# Changing a nanobody against a Peptostreptococcaceae sigma factor

Target, a sigma factor from Peptostreptococcaceae: MQDTLIIKYIKKRKQEGIEMLIDKYSGLIASIVRNNLGKLTNYEEECVSDVFLAIWDNIEYFEKDKNTFKNWICVIAQYKAINYKKKYLEILIHLK

Starting nanobody, numbered sequentially rather than by an antibody scheme: EVQLVESGGGLVQAGGSLRLSCVASGINSGLDFMAWYRQPPGNERDWVATIHSGRIRYADSVKGRFTVSRDNAKNTLYLQMNSLEPEDTATYYCWDIMKRIWGQGTLVTVSS

A model of the two together, with the target as the first chain:
């Protein structure tokens, strides 16, 4: 099962794990980020990369019994995108 | 096309220090999401450190001894290696994670 292999390699910090993660999930992650950022398109690439870092950092906390890997990734992507939106909308509001 | 060129490797005695450089060149050659990996002789590549937007993560084996930094004006990623041990002997590679571009590597040899 490809997700099991992705998780195994990321836990071992092998480059193949993050390559496989990007291959399988980058489109989904980008879609979630784009949908949440709206007109803040300049921050999309940074936010997507931050999602990958968060998955990397938190892979030991993924619990297969509680969640699918896809759903877990989606939650992280949504959380990061919402926080980026809040951060940069607050900055824009205060500068005007 | 983006290219990564590592430099700064060499022979150093245990306890010594080296600074590695990874220079990015080419169109769209930013250093946004990067990693350092190393390949000891006869072994697989091992993760050393990852950097994204100033946030840096280190492998346990190098924490407190290695420091990653970036000079955006020179488009260069650095790996400062202190308190080197013979186990740090490896070819060191920088990797642009999103572009999937590896440098050619620079050899570090740590002698006792």
């Amino acid at each position: 099962m490809q997700d099991t292999l992705i998780i195994k390699y990321i836990k071992k910090r092998k480059q193949e794990g993050i390559e496989m993660l990007i291959d399988k999930y980058s489109g989904l992650i980008a879609s979630i980020v784009r949908n949440n950022l709206g007109k803040l398109t300049n921050y999309e690439e940074e936010c997507v990369s931050d999602v990958f870092l968060a998955i990397w950092d938190n892979i030991e906390y993924f619990e297969k019994d509680k969640n699918t890997f896809k759903n877990w990734i989606c939650v992280i992507a949504q959380y990061k995108a919402i926080n980026y939106k809040k951060k940069y909308l607050e900055i824009l509001i205060h500068l005007k | 096309e983006v290219q990564l060129v590592e430099s700064g490797g060499g022979l150093v005695q245990a306890g010594g220090s080296l600074r590695l450089s990874c220079v990015a060149s080419g169109i769209n050659s930013g250093l946004d999401f990067m990693a350092w990996y190393r390949q000891p002789p006869g072994n697989e590549r091992d993760w050393v450190a990852t950097i994204h937007s100033g946030r840096i993560r280190y492998a346990d084996s190098v924490k407190g001894r290695f420091t990653v930094s970036r000079d955006n004006a020179k488009n260069t990623l650095y790996l400062q290696m202190n308190s080197l041990e013979p186990e740090d002997t490896a070819t060191y590679y920088c990797w642009d994670i999103m572009k999937r571009i590896w440098g050619q590597g620079t050899l570090v040899t740590v002698s006792s």

Every structure and outcome here comes from computation, and none has been measured in an assay.

## Variant 1

Q: Where do the binder changes F33H and I97L belong: stronger predicted binding, weaker, or no change?

A: Much weaker. In the starting binder, Phe33 in CDR1 rests against target Ser49, Phe52 and Leu53, and Ile97 in CDR3 meets target Ile18. The variant cannot be placed reliably on the target, so there are no new contacts to explain the loss.

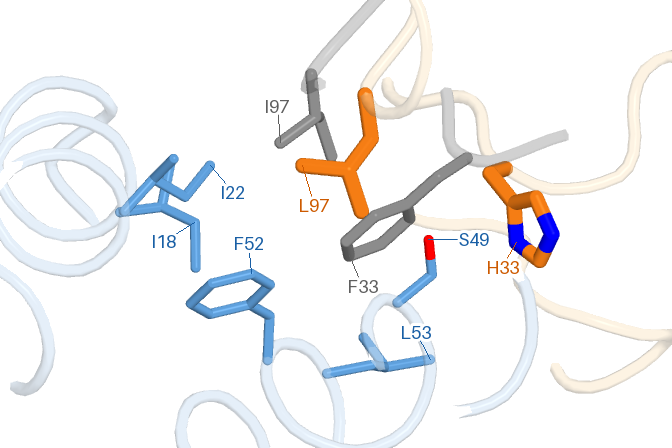
F33H and I97L near target Ile18, Ser49, Phe52 and Leu53, with old side chains gray, new ones orange and target residues blue. Each close-up shows one of several predicted models, with close polar atoms joined by dashes; only those that persist from model to model count as bonds in the text.

## Variant 2

Q: Is binding predicted to be tighter or looser after F33L and K99R?

A: Much tighter, and both changes are carried forward. The binder's smaller Leu33 only grazes target Ser49 and Phe52, while CDR3 position 99 has no consistent partner before or after. Binder Asp32 gains a hydrogen bond to target Ser49, and binder Ile97 leaves target Ile18. Leucine may make room for that bond, but neither change is tested alone.

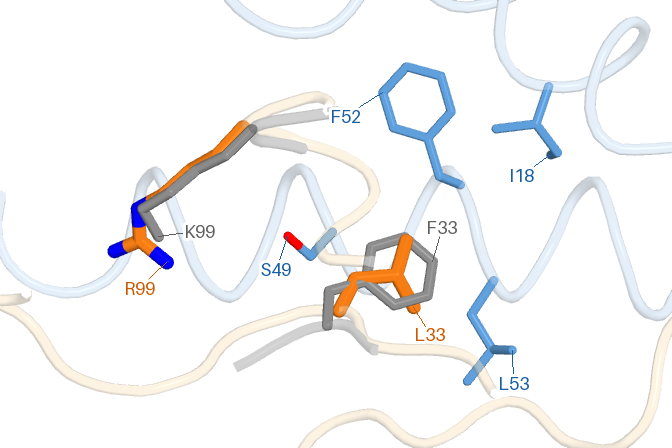
F33L and K99R, with target Ile18, Ser49, Phe52 and Leu53.

## Variant 3

Q: What is your view: should S53D with R55L, both in CDR2, make the binder stick better?

A: No, predicted binding is worse. Binder Ser53 hydrogen-bonds to target Glu46, whereas aspartate puts one negative charge beside another. Leucine at 55 still touches target Leu53 but gives up arginine's salt bridge to target Asp50. Both changes seem ill suited to this acidic stretch of helix.

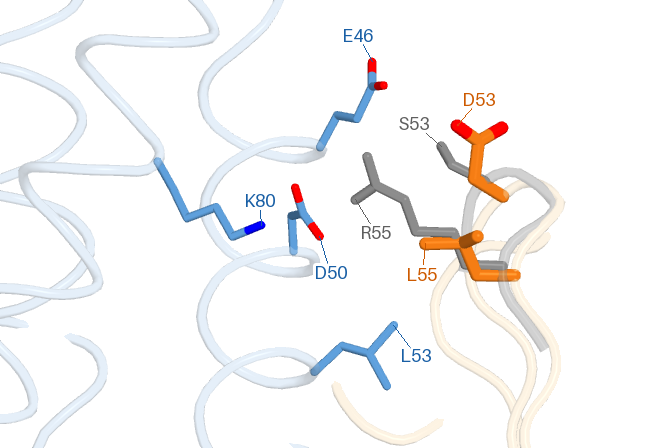
S53D and R55L, with target Glu46, Asp50, Leu53 and Lys80.

## Variant 4

Q: Do S53R and R55K impair predicted binding?

A: No, they improve it, and both join the best design so far. Binder Arg53 lies along target Glu46 and forms a salt bridge in place of serine's hydrogen bond. Binder Lys55 behaves as arginine does, pairing with target Asp50 and touching Leu53, close to the target's positive Lys80. The new charge pair is a plausible source of the gain, though it is not isolated.

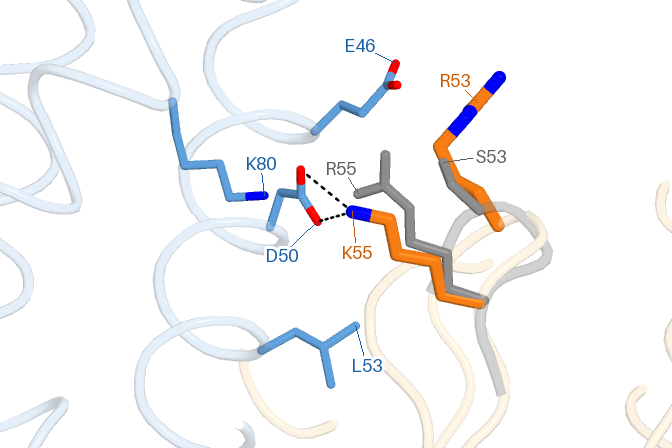
S53R and R55K, with target Glu46, Asp50, Leu53 and Lys80.

## Variant 5

Q: Could K55L and R100H cost the binder some of its grip?

A: Yes, the modelled grip loosens greatly. Binder Leu55 keeps contact with target Leu53 but cannot form the salt bridge to Asp50. In CDR3, Arg100 touches target Ile22 and pairs with Asp23, whereas histidine only leans on target Glu19. Losing salt bridges in both loops probably explains the drop.

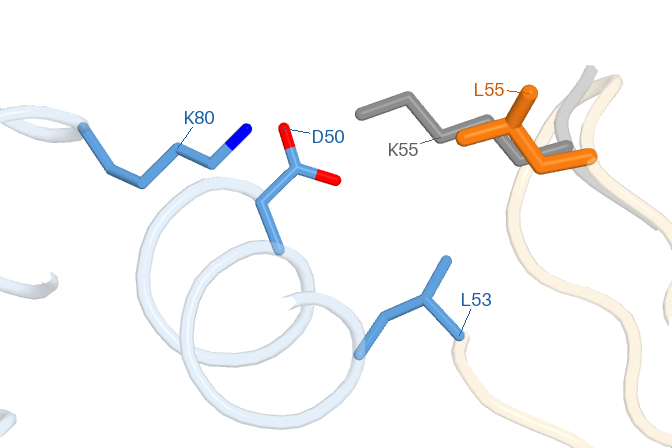
K55L, with target Asp50, Leu53 and Lys80.

## Variant 6

Q: How would you sort H52R with I97L: stronger, weaker or unchanged in predicted binding?

A: Far weaker. In CDR2, His52 hydrogen-bonds to the backbone of target Glu46 and nestles against Glu46, Ser49 and Asp50. Arginine keeps that bond and even adds a salt bridge to target Asp50. However, binder Leu97 only brushes target Ile18 and Ile22, binder Met98 leaves Ile22, and binder Arg45 loses its backbone hydrogen bond to target Lys14. These scattered losses may outweigh the added bridge.

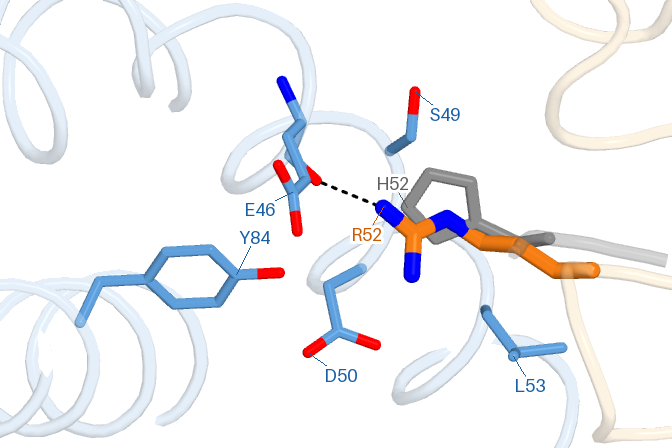
H52R, with target Glu46, Ser49, Asp50 and Leu53.

## Variant 7

Q: Tighter or looser after H52F alone?

A: Looser, by prediction. Phenylalanine covers the same target residues as histidine and also reaches Leu53, but its ring cannot hydrogen-bond to the Glu46 backbone. Binder Met98 also loses touch with target Ile22. Either loss could matter in this design.

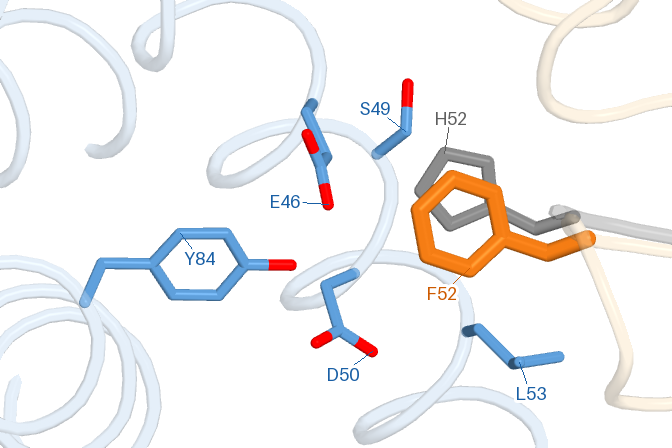
H52F, with target Glu46, Ser49, Asp50 and Leu53.

## Variant 8

Q: Would you expect H52Y and R53H to help the binder stick?

A: No, computed binding is far worse. Binder Tyr52 preserves histidine's contacts, including the hydrogen bond. Binder His53, shorter than arginine and mostly uncharged, hardly reaches target Glu46, and binder Met98 slips off target Ile22. The missing salt bridge to Glu46 is a likely contributor, although tyrosine's bulk may also count.

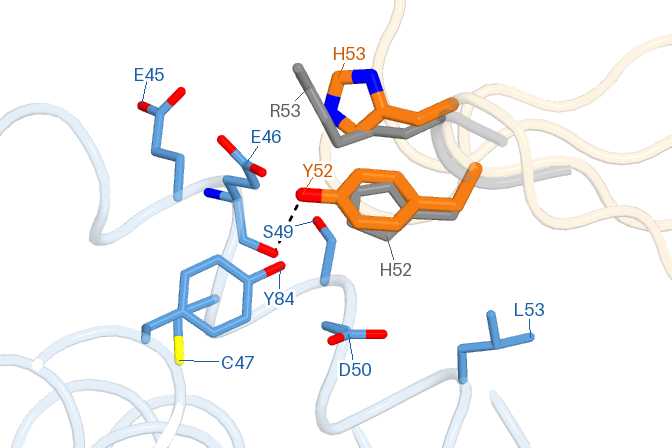
H52Y and R53H, with target Glu46, Ser49, Asp50 and Leu53.

## Variant 9

Q: Does R57F, in CDR2, impair binding?

A: Yes, predicted binding is severely impaired. Binder Arg57 lies against target Asp57 and forms a salt bridge with it, while phenylalanine finds no lasting contact. The backbone hydrogen bond from binder Arg45 to target Lys14 also disappears. A nonpolar ring apparently has little to offer this acidic site.

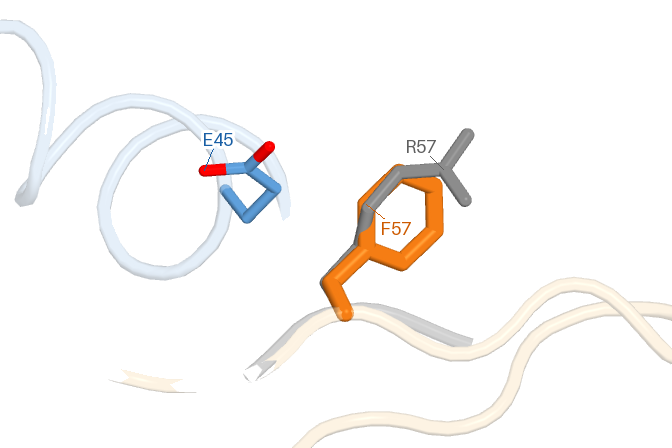
R57F, with the old binder laid onto the new pose and target Glu45 drawn.

## Variant 10

Q: Might M98Y and R100Y loosen the binder's hold?

A: Yes, the predicted hold is much looser. In the best design so far, Met98 touches target Ile22 and Phe52, and binder Arg100 pairs with target Asp23. The tyrosines replace flexible CDR3 side chains with bulky rings and remove a charge. No dependable bound structure emerges, so the cause remains uncertain.

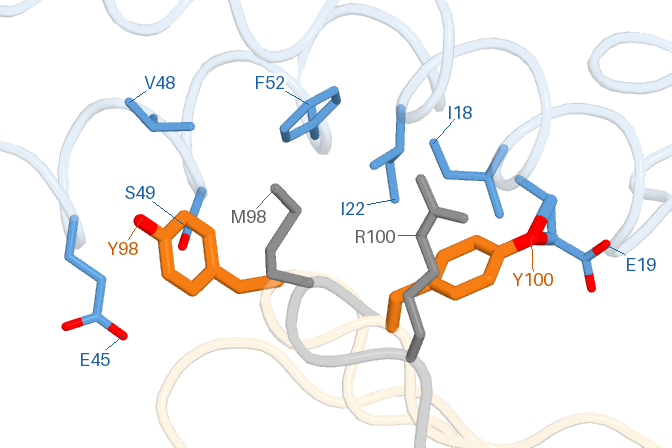
M98Y and R100Y, with target Glu19, Ile22 and Phe52.

## Variant 11

Q: Which bin does T50L fall into: stronger binder, weaker binder or no change?

A: A stronger binder, as modelled, and the change is kept. Thr50 in CDR2 only skims target Leu53 and Trp56, whereas leucine settles against both. Nothing else changes, which suggests that the longer, nonpolar side chain fits this hydrophobic patch better.

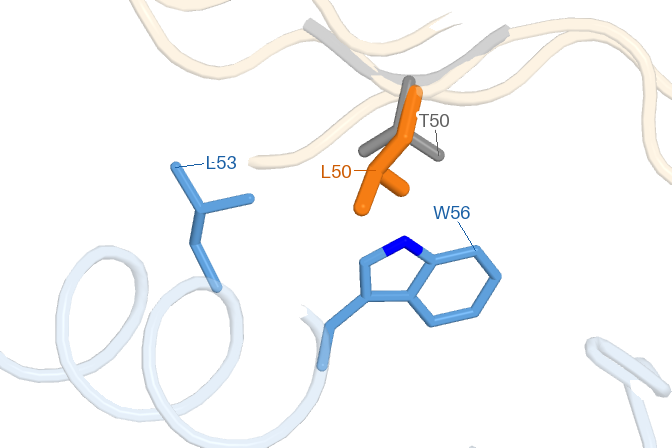
T50L, with target Leu53 and Trp56.

## Variant 12

Q: With Leu50 now in the binder, is binding tighter or looser after H52F?

A: Neither, really: predicted binding is about the same, and His52 stays. Phenylalanine again trades the hydrogen bond to target Glu46 for contact with Leu53, and binder Arg57 sits less closely against target Asp57. The same change hurts in variant 7, so its cost seems to depend on the surrounding design, and the hydrogen bond does not look essential.

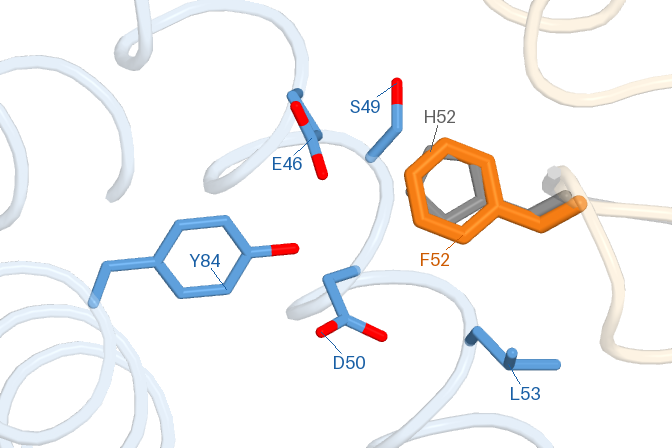
H52F, with target Glu46, Ser49, Asp50 and Leu53.

## Variant 13

Q: In your judgment, do L50T and H52Y make the binder stick better?

A: No, modelled binding is much worse. Returning to threonine nearly removes the contact with target Leu53 and Trp56, and binder Ile97 leaves target Ile18. Binder Tyr52 keeps the backbone hydrogen bond and reaches target Leu53. The result agrees with a preference for leucine at 50, but tyrosine's share is unknown.

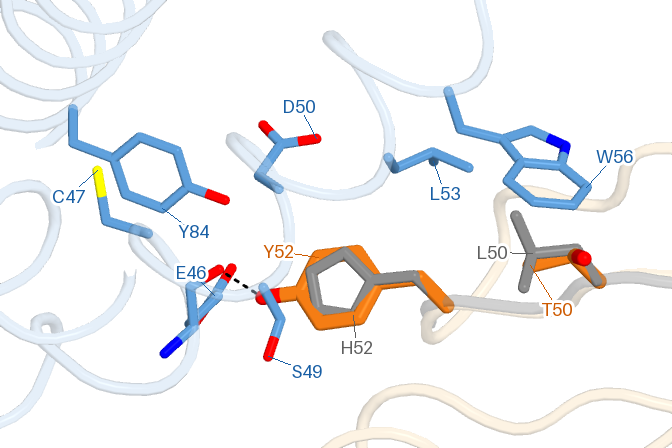
L50T and H52Y, with target Glu46, Asp50, Leu53 and Trp56.

## Variant 14

Q: Is binding impaired by R57N?

A: Yes, it is predicted to weaken. Binder Asn57 hydrogen-bonds to target Asp57 but lacks arginine's salt bridge and close packing. Together with variant 9, this suggests that a neutral polar group only partly replaces a long, positive side chain here.

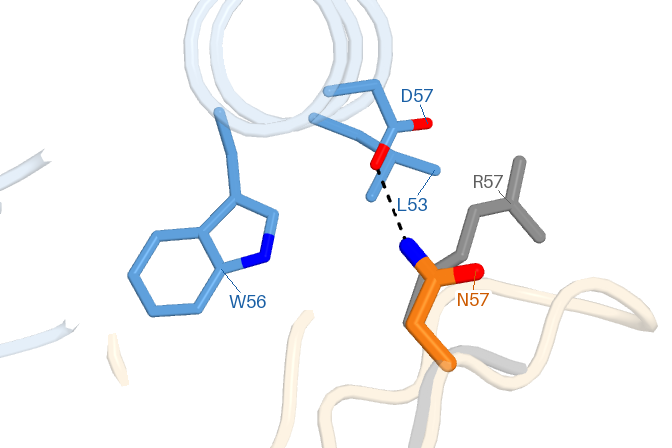
R57N, with target Leu53, Trp56 and Asp57.

## Variant 15

Q: Could H52N and W95H cost the binder any grip?

A: Yes, the computed grip loosens. Binder Asn52 touches only target Ser49, with a hydrogen bond, while binder Asp32 loses its bond to that serine. In CDR3, Trp95 spreads over target Gln15, Ile18 and Glu19, whereas histidine offers just a hydrogen bond to Glu19. Binder Leu33 and Arg57 gain contacts as Met98 and Arg100 lose some. The smaller side chains may cover too little surface, but their effects cannot be separated.

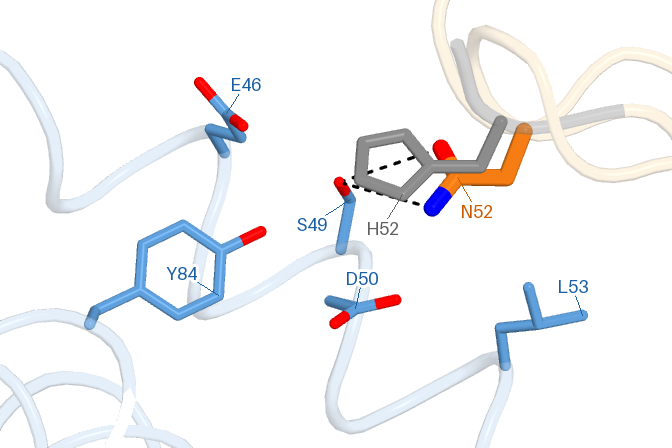
H52N, with target Glu46, Ser49 and Asp50.

## Variant 16

Q: Stronger, weaker or no change: where do L50S and I97F go?

A: Predicted binding is far weaker. Serine is probably too small and polar to replace leucine against target Leu53 and Trp56, and phenylalanine may crowd the spot where binder Ile97 meets target Ile18. Both ideas are conjecture, since the variant yields no trustworthy placement.

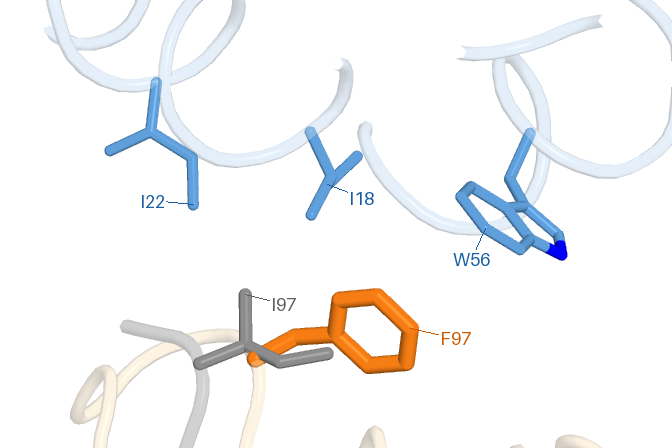
I97F, with target Ile18, Ile22 and Trp56.

## What this target wants from a binder

The best design overall is variant 11, which carries F33L, T50L, S53R, R55K and K99R. Its interface is modelled with confidence, and it is predicted to bind far better than the start.

Final sequence: EVQLVESGGGLVQAGGSLRLSCVASGINSGLDLMAWYRQPPGNERDWVALIHRGKIRYADSVKGRFTVSRDNAKNTLYLQMNSLEPEDTATYYCWDIMRRIWGQGTLVTVSS

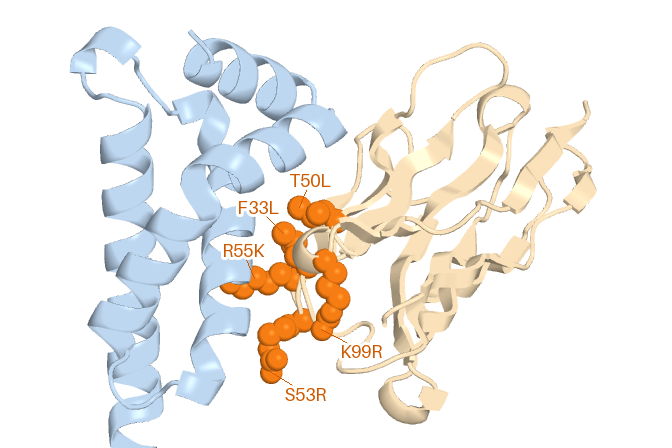
The whole final complex, with the target pale blue, the binder pale orange and the side chains that differ from the start as orange spheres.

The predictions favor long, positive side chains facing the target's acidic helices: binder Arg53, Lys55, Arg57 and Arg100 pair with target Glu46, Asp50, Asp57 and Asp23, respectively. The evidence is most direct at position 57.

They also favor fitted nonpolar contacts, most clearly binder Leu50 against target Leu53 and Trp56. Binder Trp95, Ile97 and Met98 cover the surface around target Ile18, Ile22 and Phe52. In the binder, Leu33 is favored in combination with Arg99, and histidine suits position 52, although phenylalanine roughly matches it alongside Leu50. Framework residues Tyr37, Glu44, Arg45, Trp47 and Trp102 hold the target segment from Arg13 to Gln15, but go untested.

The predictions disfavor uncharged replacements at binder position 57. On the less direct evidence of paired changes, they also disfavor an acid at 53, loss of positive charge at 53, 55 or 100, small polar residues at 50, and replacement of the hydrophobic CDR3 residues.